# Editing a nanobody against an Amycolatopsis carrier domain

The target is a carrier domain-containing protein from Amycolatopsis pithecellobii, possibly just one domain of it.

Target sequence: MVNQTKQISEADAIRSWLRQQISQHTDRSLDLLENDVPLSSYGMDSISAISLAVEIEERYGLELDTDTLWEYRTIDRLVQLLTTLTPA

Starting nanobody: QVQLVESGGGLVQAGGSLRLSCAASGNIGKYYVMGWYRQTPGSQRELVATIARQGGRFAGNTNYVDSVKGRFTISGDNAKNTVYLQMSSLKPEDTAVYYCNLKLPSYETVEVYDYWGQGTQVTVSS

This is the structural model for those sequences.
Amino acid sequence: MVNQTKQISEADAIRSWLRQQISQHTDRSLDLLENDVPLSSYGMDSISAISLAVEIEERYGLELDTDTLWEYRTIDRLVQLLTTLTPA
Amino acid sequence: QVQLVESGGGLVQAGGSLRLSCAASGNIGKYYVMGWYRQTPGSQRELVATIARQGGRFAGNTNYVDSVKGRFTISGDNAKNTVYLQMSSLKPEDTAVYYCNLKLPSYETVEVYDYWGQGTQVTVSS
């Protein structure tokens, strides 16, 4: 119970942070970002993808290359990756 | 498919040491978590230690249950998908079946796949 509650809370915090960064990189309001839509659909270019990967590494300590970012391509999948690999 | 092969268990006197190995095979990718859990009869499996693999390297992102901190060390071989649990200052309370685990985030869904080894018995005698 406690671990599940903590993981849900951590997942929500990661999701909120990712949405803020993507909103800034794509110049889209938060309410236009869908968690299950590929980032490329929002016009995210290679420079922005590199910047996002750097931001993720700085905040969460996850070393992420841009090829992996495109493979995990949606907010929900990135949240899953971060919650799995960055233990509390 | 991912397969996990454990080795290194056995019988040891209290105060002694053992080193467990777990080799993972298959096309696993660059991002996953490996670790060790243990179980005694009548109880649920207990986390012992985990280590994350990021970008093809086992990083220093380790986690331990409090009862083994300072006595057990998890490490990984960056050239292989292999992790080790060095167990020192063993106590009778460490007696259990030790299971290797691999957690793999899916590229295709929001699921995390769990893979388990068959388990290796560690017995610590007085």

The site combines a hydrophobic patch (target L62, L64, Y72, L81 and L85) with acidic residues (target E63, D65, E71 and D76) and basic R77. Numbering runs sequentially along each chain, and residues belong to the nanobody unless marked as the target's.

All structures and outcomes here are computed, so experiments might show something different. Each variant builds on the best design so far, and its edits carry forward only if it improves on that design.

## Y107D/V110P

In CDR3, Y107 lies against target E71 and Y72, its backbone hydrogen-bonded to target R77. V110 touches target D76. With Y107D/V110P, the predicted complex is weaker. Its geometry is uncertain, but aspartate may be repelled by target E71.

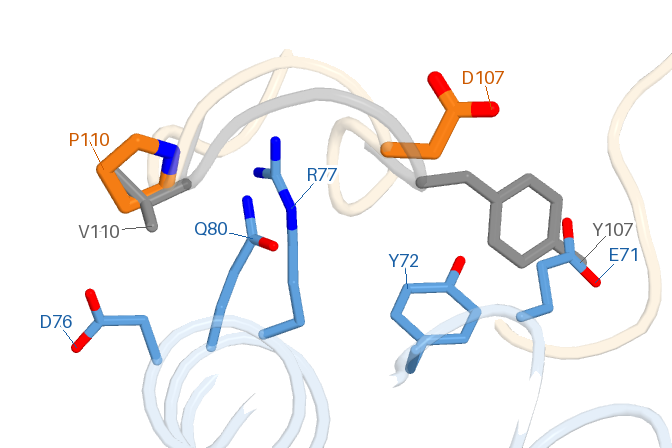
Y107D/V110P near target E71, Y72 and D76, with old side chains gray, new ones orange and target residues blue. Throughout, dashed lines are the polar contacts of just the one model drawn; some don't hold up in repeat predictions, and the text doesn't count them.

## A52S/E108P/V110A

A52 in CDR2 grazes target L85, the E108 backbone hydrogen-bonds to target R77, and V110 meets target D76. Against the starting design, this variant is predicted to be worse. No reliable structure emerges, though proline could distort CDR3 and alanine offers less packing surface.

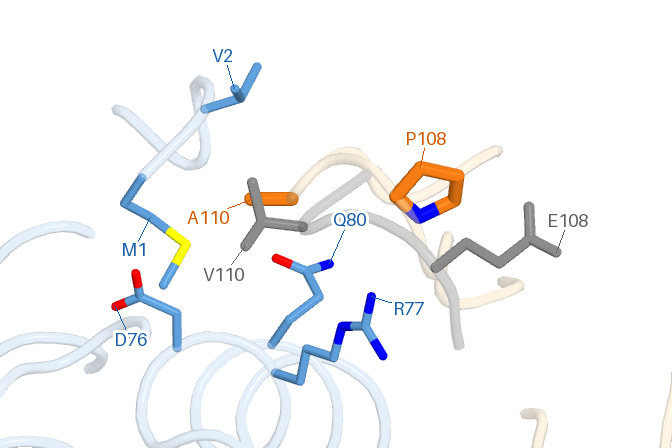
E108P and V110A near target D76, R77 and Q80.

## Y31R/A52Y/E108A

Y31 in CDR1 nestles among the target's leucines and hydrogen-bonds to its E63 backbone. A52 borders target L85, and E108 target R77. All told, the variant is expected to bind more weakly. Its contacts are unresolved, but a charge at 31 may suit those leucines poorly.

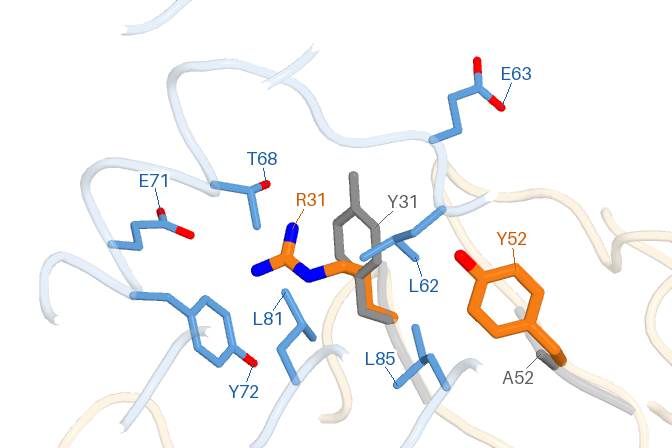
Y31R and A52Y laid onto the earlier pose, near target L62, L81 and L85.

## Y31Q/P105W

Y31 shares target L81 and L85 with CDR3's P105, whose backbone hydrogen-bonds to target Y72. When both are replaced, the modelled complex is weaker. The placement is unclear, but tryptophan may be too large for proline's space.

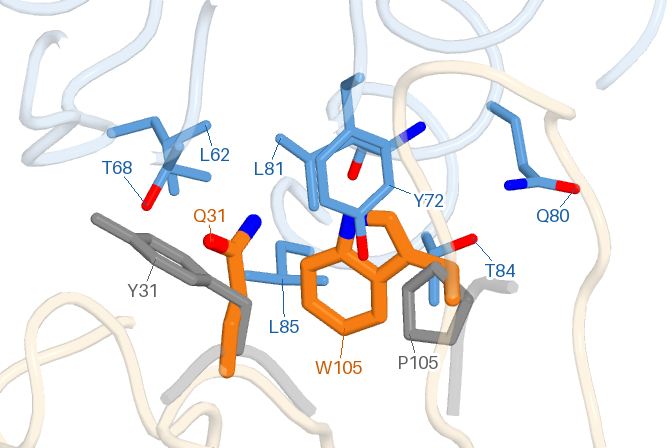
Y31Q/P105W overlaid on the earlier pose, near target Y72, L81 and L85.

## Q54Y/P105R/V110E

Q54 in CDR2 touches target L62 and hydrogen-bonds to the target's E63 backbone. P105 covers target L81, and V110 target D76. The prediction is worse than for the starting design, with no dependable pose. Arginine among leucines and glutamate beside an aspartate are both plausible costs.

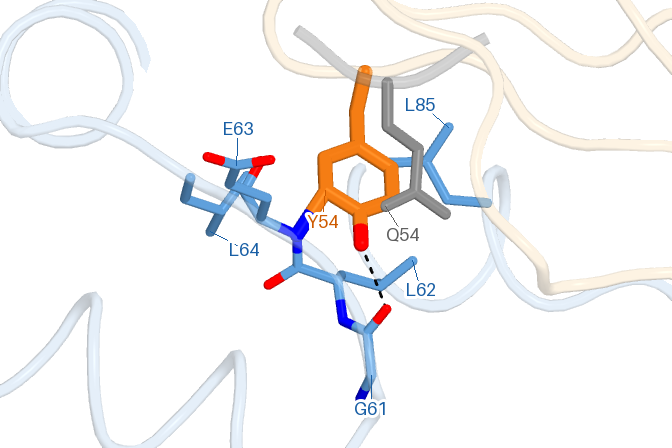
Q54Y near target L62 and E63.

## Q54S/Y107M

These edits shorten Q54, beside target L62 and E63, and remove the Y107 ring from target E71 and Y72. Overall, the variant is predicted to bind more strongly, and both edits carry forward.

S54 keeps glutamine's contacts, and M107 keeps tyrosine's packing. Y31 gains a hydrogen bond to target T68 but leaves target L62, while P105 loses its bond to target Y72 and its contact with target L85. Slimmer side chains may fit more easily, though neither edit can be credited alone.

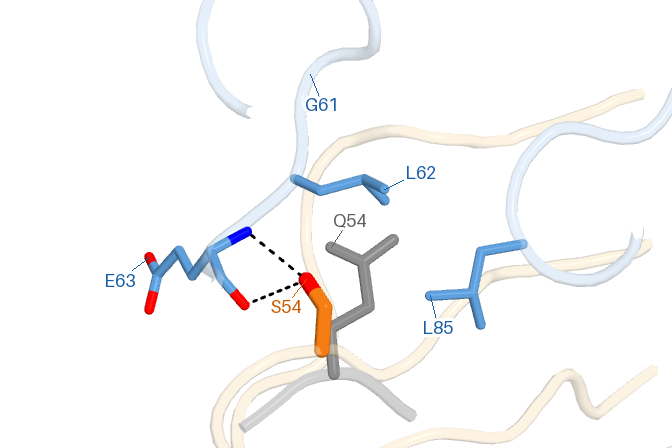
Q54S near target G61, L62 and E63.

## M107R/V110N

M107 rests on target E71 and Y72, and V110 on target D76 and R77. When both become polar, the predicted complex is weaker. The new arrangement is uncertain, but lost nonpolar packing may outweigh any attraction between arginine and target E71.

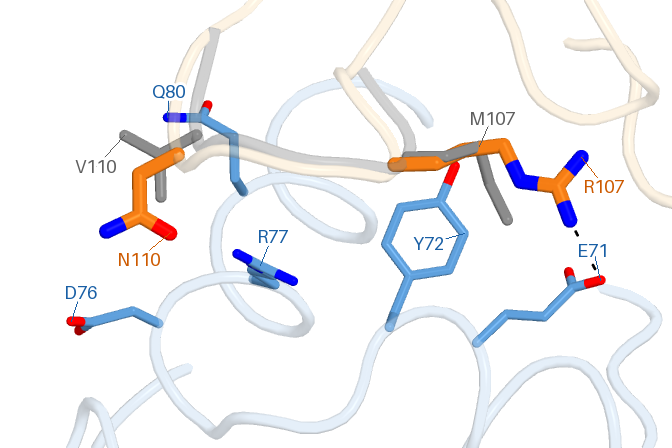
M107R/V110N near target E71, Y72, D76 and R77.

## G55S/V112W

G55 in CDR2 hydrogen-bonds backbone to backbone with target E63, while V112 in CDR3 touches target Q80. Relative to the best design so far, the computed result is worse. Without a trustworthy structure, crowding by tryptophan is only a guess.

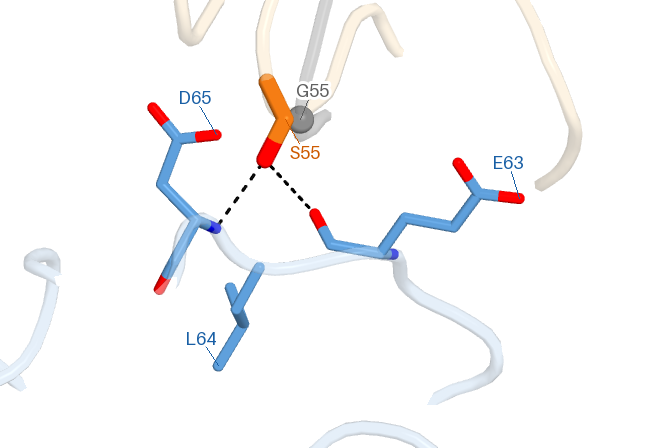
G55S near target E63, L64 and D65.

## Y31R/G55R

Y31 now contacts target L64, D65, T68, L81 and L85, and G55 bonds to the target's E63 backbone. Altogether, the double arginine variant is expected to bind more weakly.

Yet R31 forms salt bridges with target D65 and E71, and R55 with target E57. These may not repay the cost of stripping water from the charges and losing tyrosine's packing against target L64 and L85.

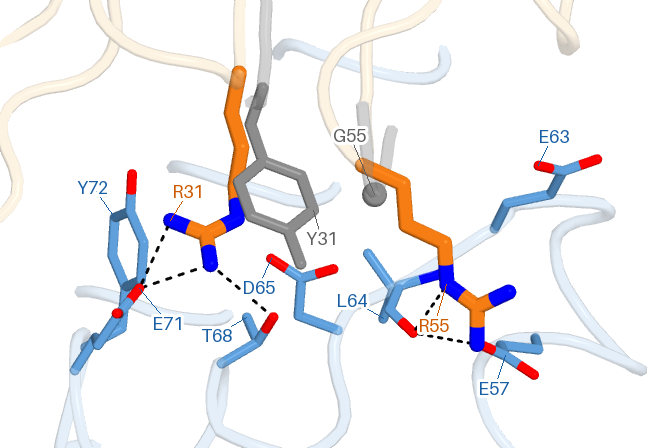
Y31R/G55R near target E57, D65 and E71.

## S54R/G55Y

S54 and G55 both hydrogen-bond to the target's E63 backbone. When S54R/G55Y is introduced, the modelled complex is far weaker. No clear pose results, perhaps because the bulky pair keeps CDR2 away from that backbone.

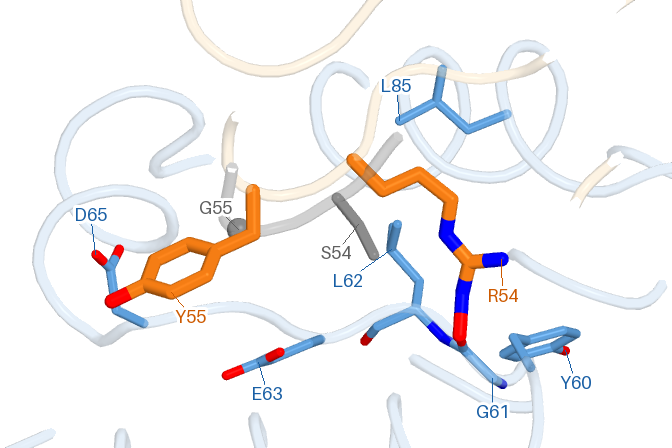
S54R/G55Y near target L62, E63 and D65.

## Y31N/G55V

Y31 spans the target's leucines and hydrogen-bonds to its T68, while G55 meets target E63 without a side chain. Compared with the best design so far, the variant is predicted to be better. Its edits join Q54S/Y107M.

N31 retains the bond to target T68 and contact with target L81. V55 lies along target E63, L64 and D65, and P105 regains its bond to target Y72. Valine's added packing may compensate for the smaller residue at 31, but their contributions cannot be separated.

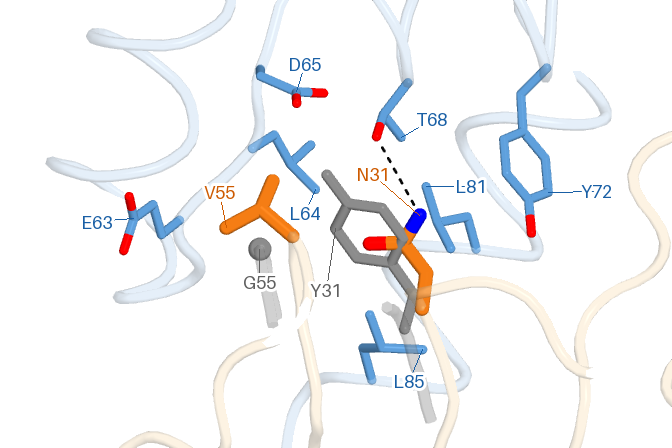
Y31N/G55V near target L64, D65, T68 and L81.

## S54G/R57P

Both CDR2 residues hold target E63, S54 by a hydrogen bond to its backbone and R57 by a salt bridge. All told, predicted binding is much weaker. The structure is unresolved, but the edits remove a hydroxyl and a positive charge, probably loosening that hold.

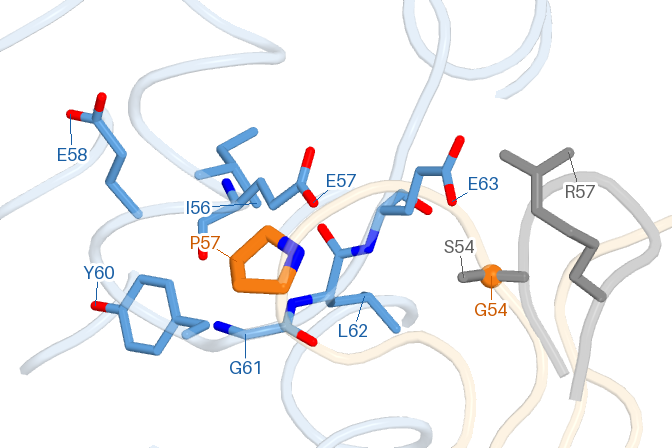
S54G/R57P laid onto the earlier pose, near target L62 and E63.

## V33A/R53M/P105F

V33 in CDR1 and P105 both press against target T84 and L85, and R53 in CDR2 brushes the latter. With these edits, the computed complex is far weaker and cannot be placed reliably. Alanine may leave a gap, while phenylalanine may crowd the helix.

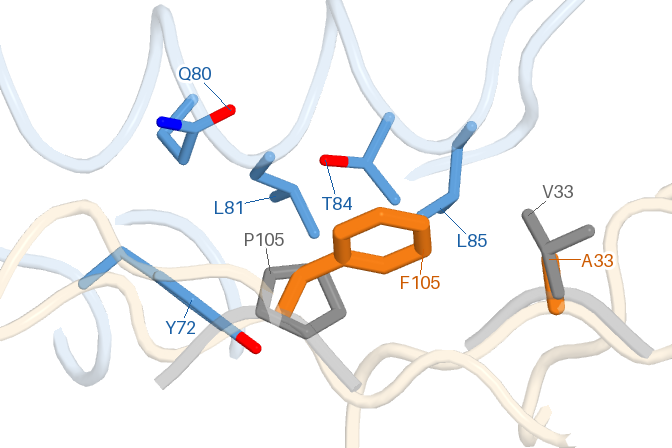
V33A and P105F overlaid on the earlier pose, near target L81, T84 and L85.

## K30I/S54R/V55G

K30 in CDR1 forms a salt bridge with target D65, while S54 and V55 line target L62 through D65. Against the best design so far, the prediction is far worse. The contacts are unknown, but arginine may again crowd position 54, and glycine gives up valine's packing surface.

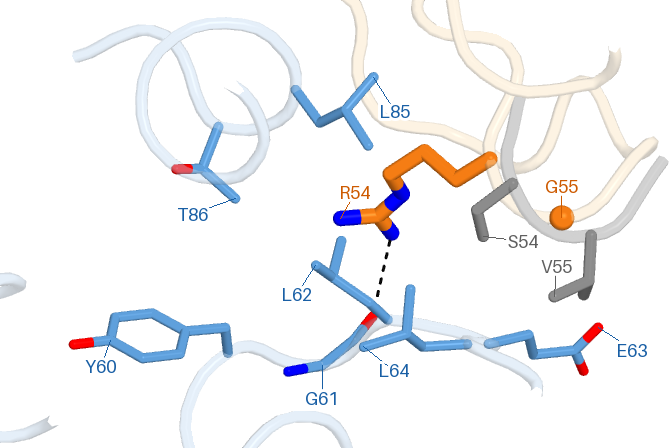
S54R and V55G near target L62, E63 and L64.

## Y32L/V33F

Y32 in CDR1 only skims target L85, whereas V33 sits against target T84 and L85. Overall, the variant is expected to bind much more weakly. No firm pose explains this, though phenylalanine could overfill valine's space.

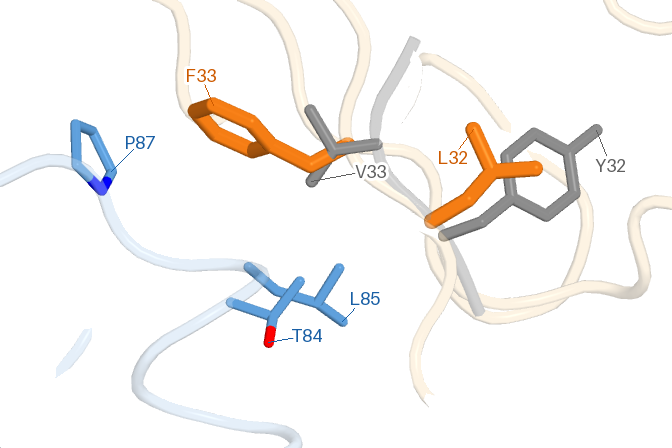
Y32L/V33F near target T84, L85 and P87.

## T50V/L104I/M107P

T50 in CDR2 and L104 in CDR3 make no lasting target contact. M107 touches target E71 and Y72, its backbone bonded to target R77. When these edits are introduced, the predicted complex is tighter, and all three carry forward.

V50 reaches target P87, P107 preserves methionine's contacts, and I104 still has no stable partner. Framework N61 gains a hydrogen bond to the target's Y60 backbone, and N63 meets target A88. Meanwhile K30 loses its salt bridge, N31 its bond to target T68, and V55 its contact with target E63. Proline may stiffen CDR3 while valine extends the nonpolar interface, though no edit is tested alone.

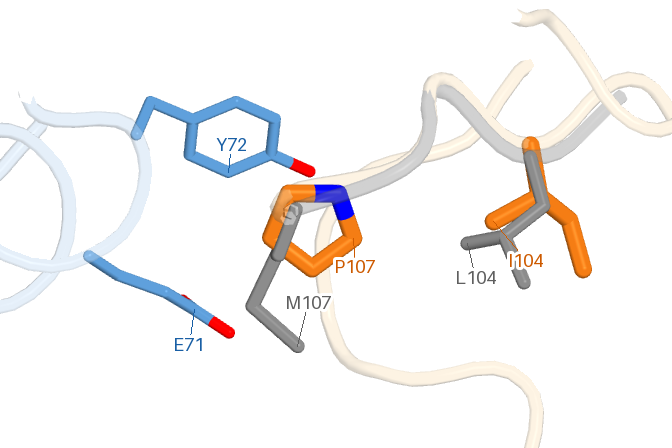
L104I and M107P with target E71 and Y72.

## K103L/S106F/E108Y

In CDR3, K103, S106 and E108 lightly touch target T84, Y72 and R77, respectively. Beside the best design so far, this variant is predicted to be far worse. Its pose is uncertain, and such light contacts do not explain the drop. These residues may instead support the loop's shape.

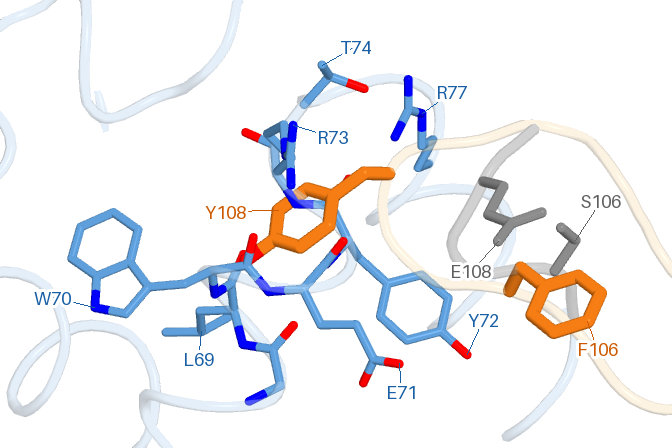
S106F and E108Y laid onto the earlier pose, near target Y72 and R77.

## What this target wants from a binder

The best design overall carries Y31N/T50V/Q54S/G55V/L104I/Y107P. It is predicted to be far better than the start, with a confidently modelled interface.

Final nanobody: QVQLVESGGGLVQAGGSLRLSCAASGNIGKNYVMGWYRQTPGSQRELVAVIARSVGRFAGNTNYVDSVKGRFTISGDNAKNTVYLQMSSLKPEDTAVYYCNLKIPSPETVEVYDYWGQGTQVTVSS

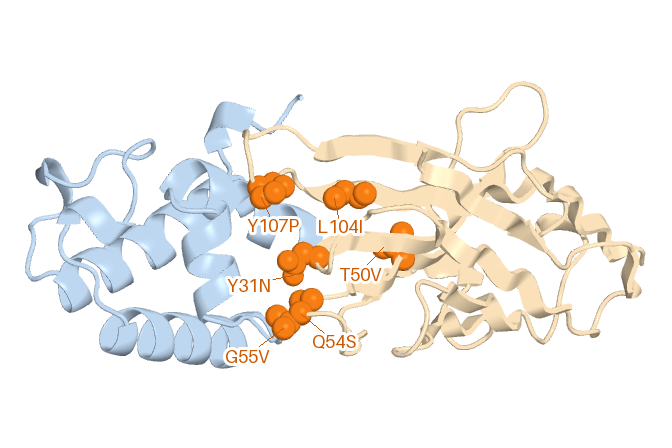
The final complex, with the target pale blue, the nanobody pale orange and changed side chains as orange spheres.

The predictions favor compact nonpolar side chains along the target's helices: V33 and P105 around target L81, T84 and L85, P107 against target E71 and Y72, and V110 and V112 by target D76 and Q80. Small, neutral N31 suffices beside target L81 when paired with V55.

Along the target's loops, they favor small, polar S54 and positive R57 at target E63, with valines at 55 and 50 against target L64 and P87. Framework N61 and N63 extend the interface.

They disfavor variants with bulky residues at 33, 54, 55 or 105, or charges at 31, 107 or 110, even where arginine finds an acidic partner. Because the edits come in groups, these preferences are best supported as combinations.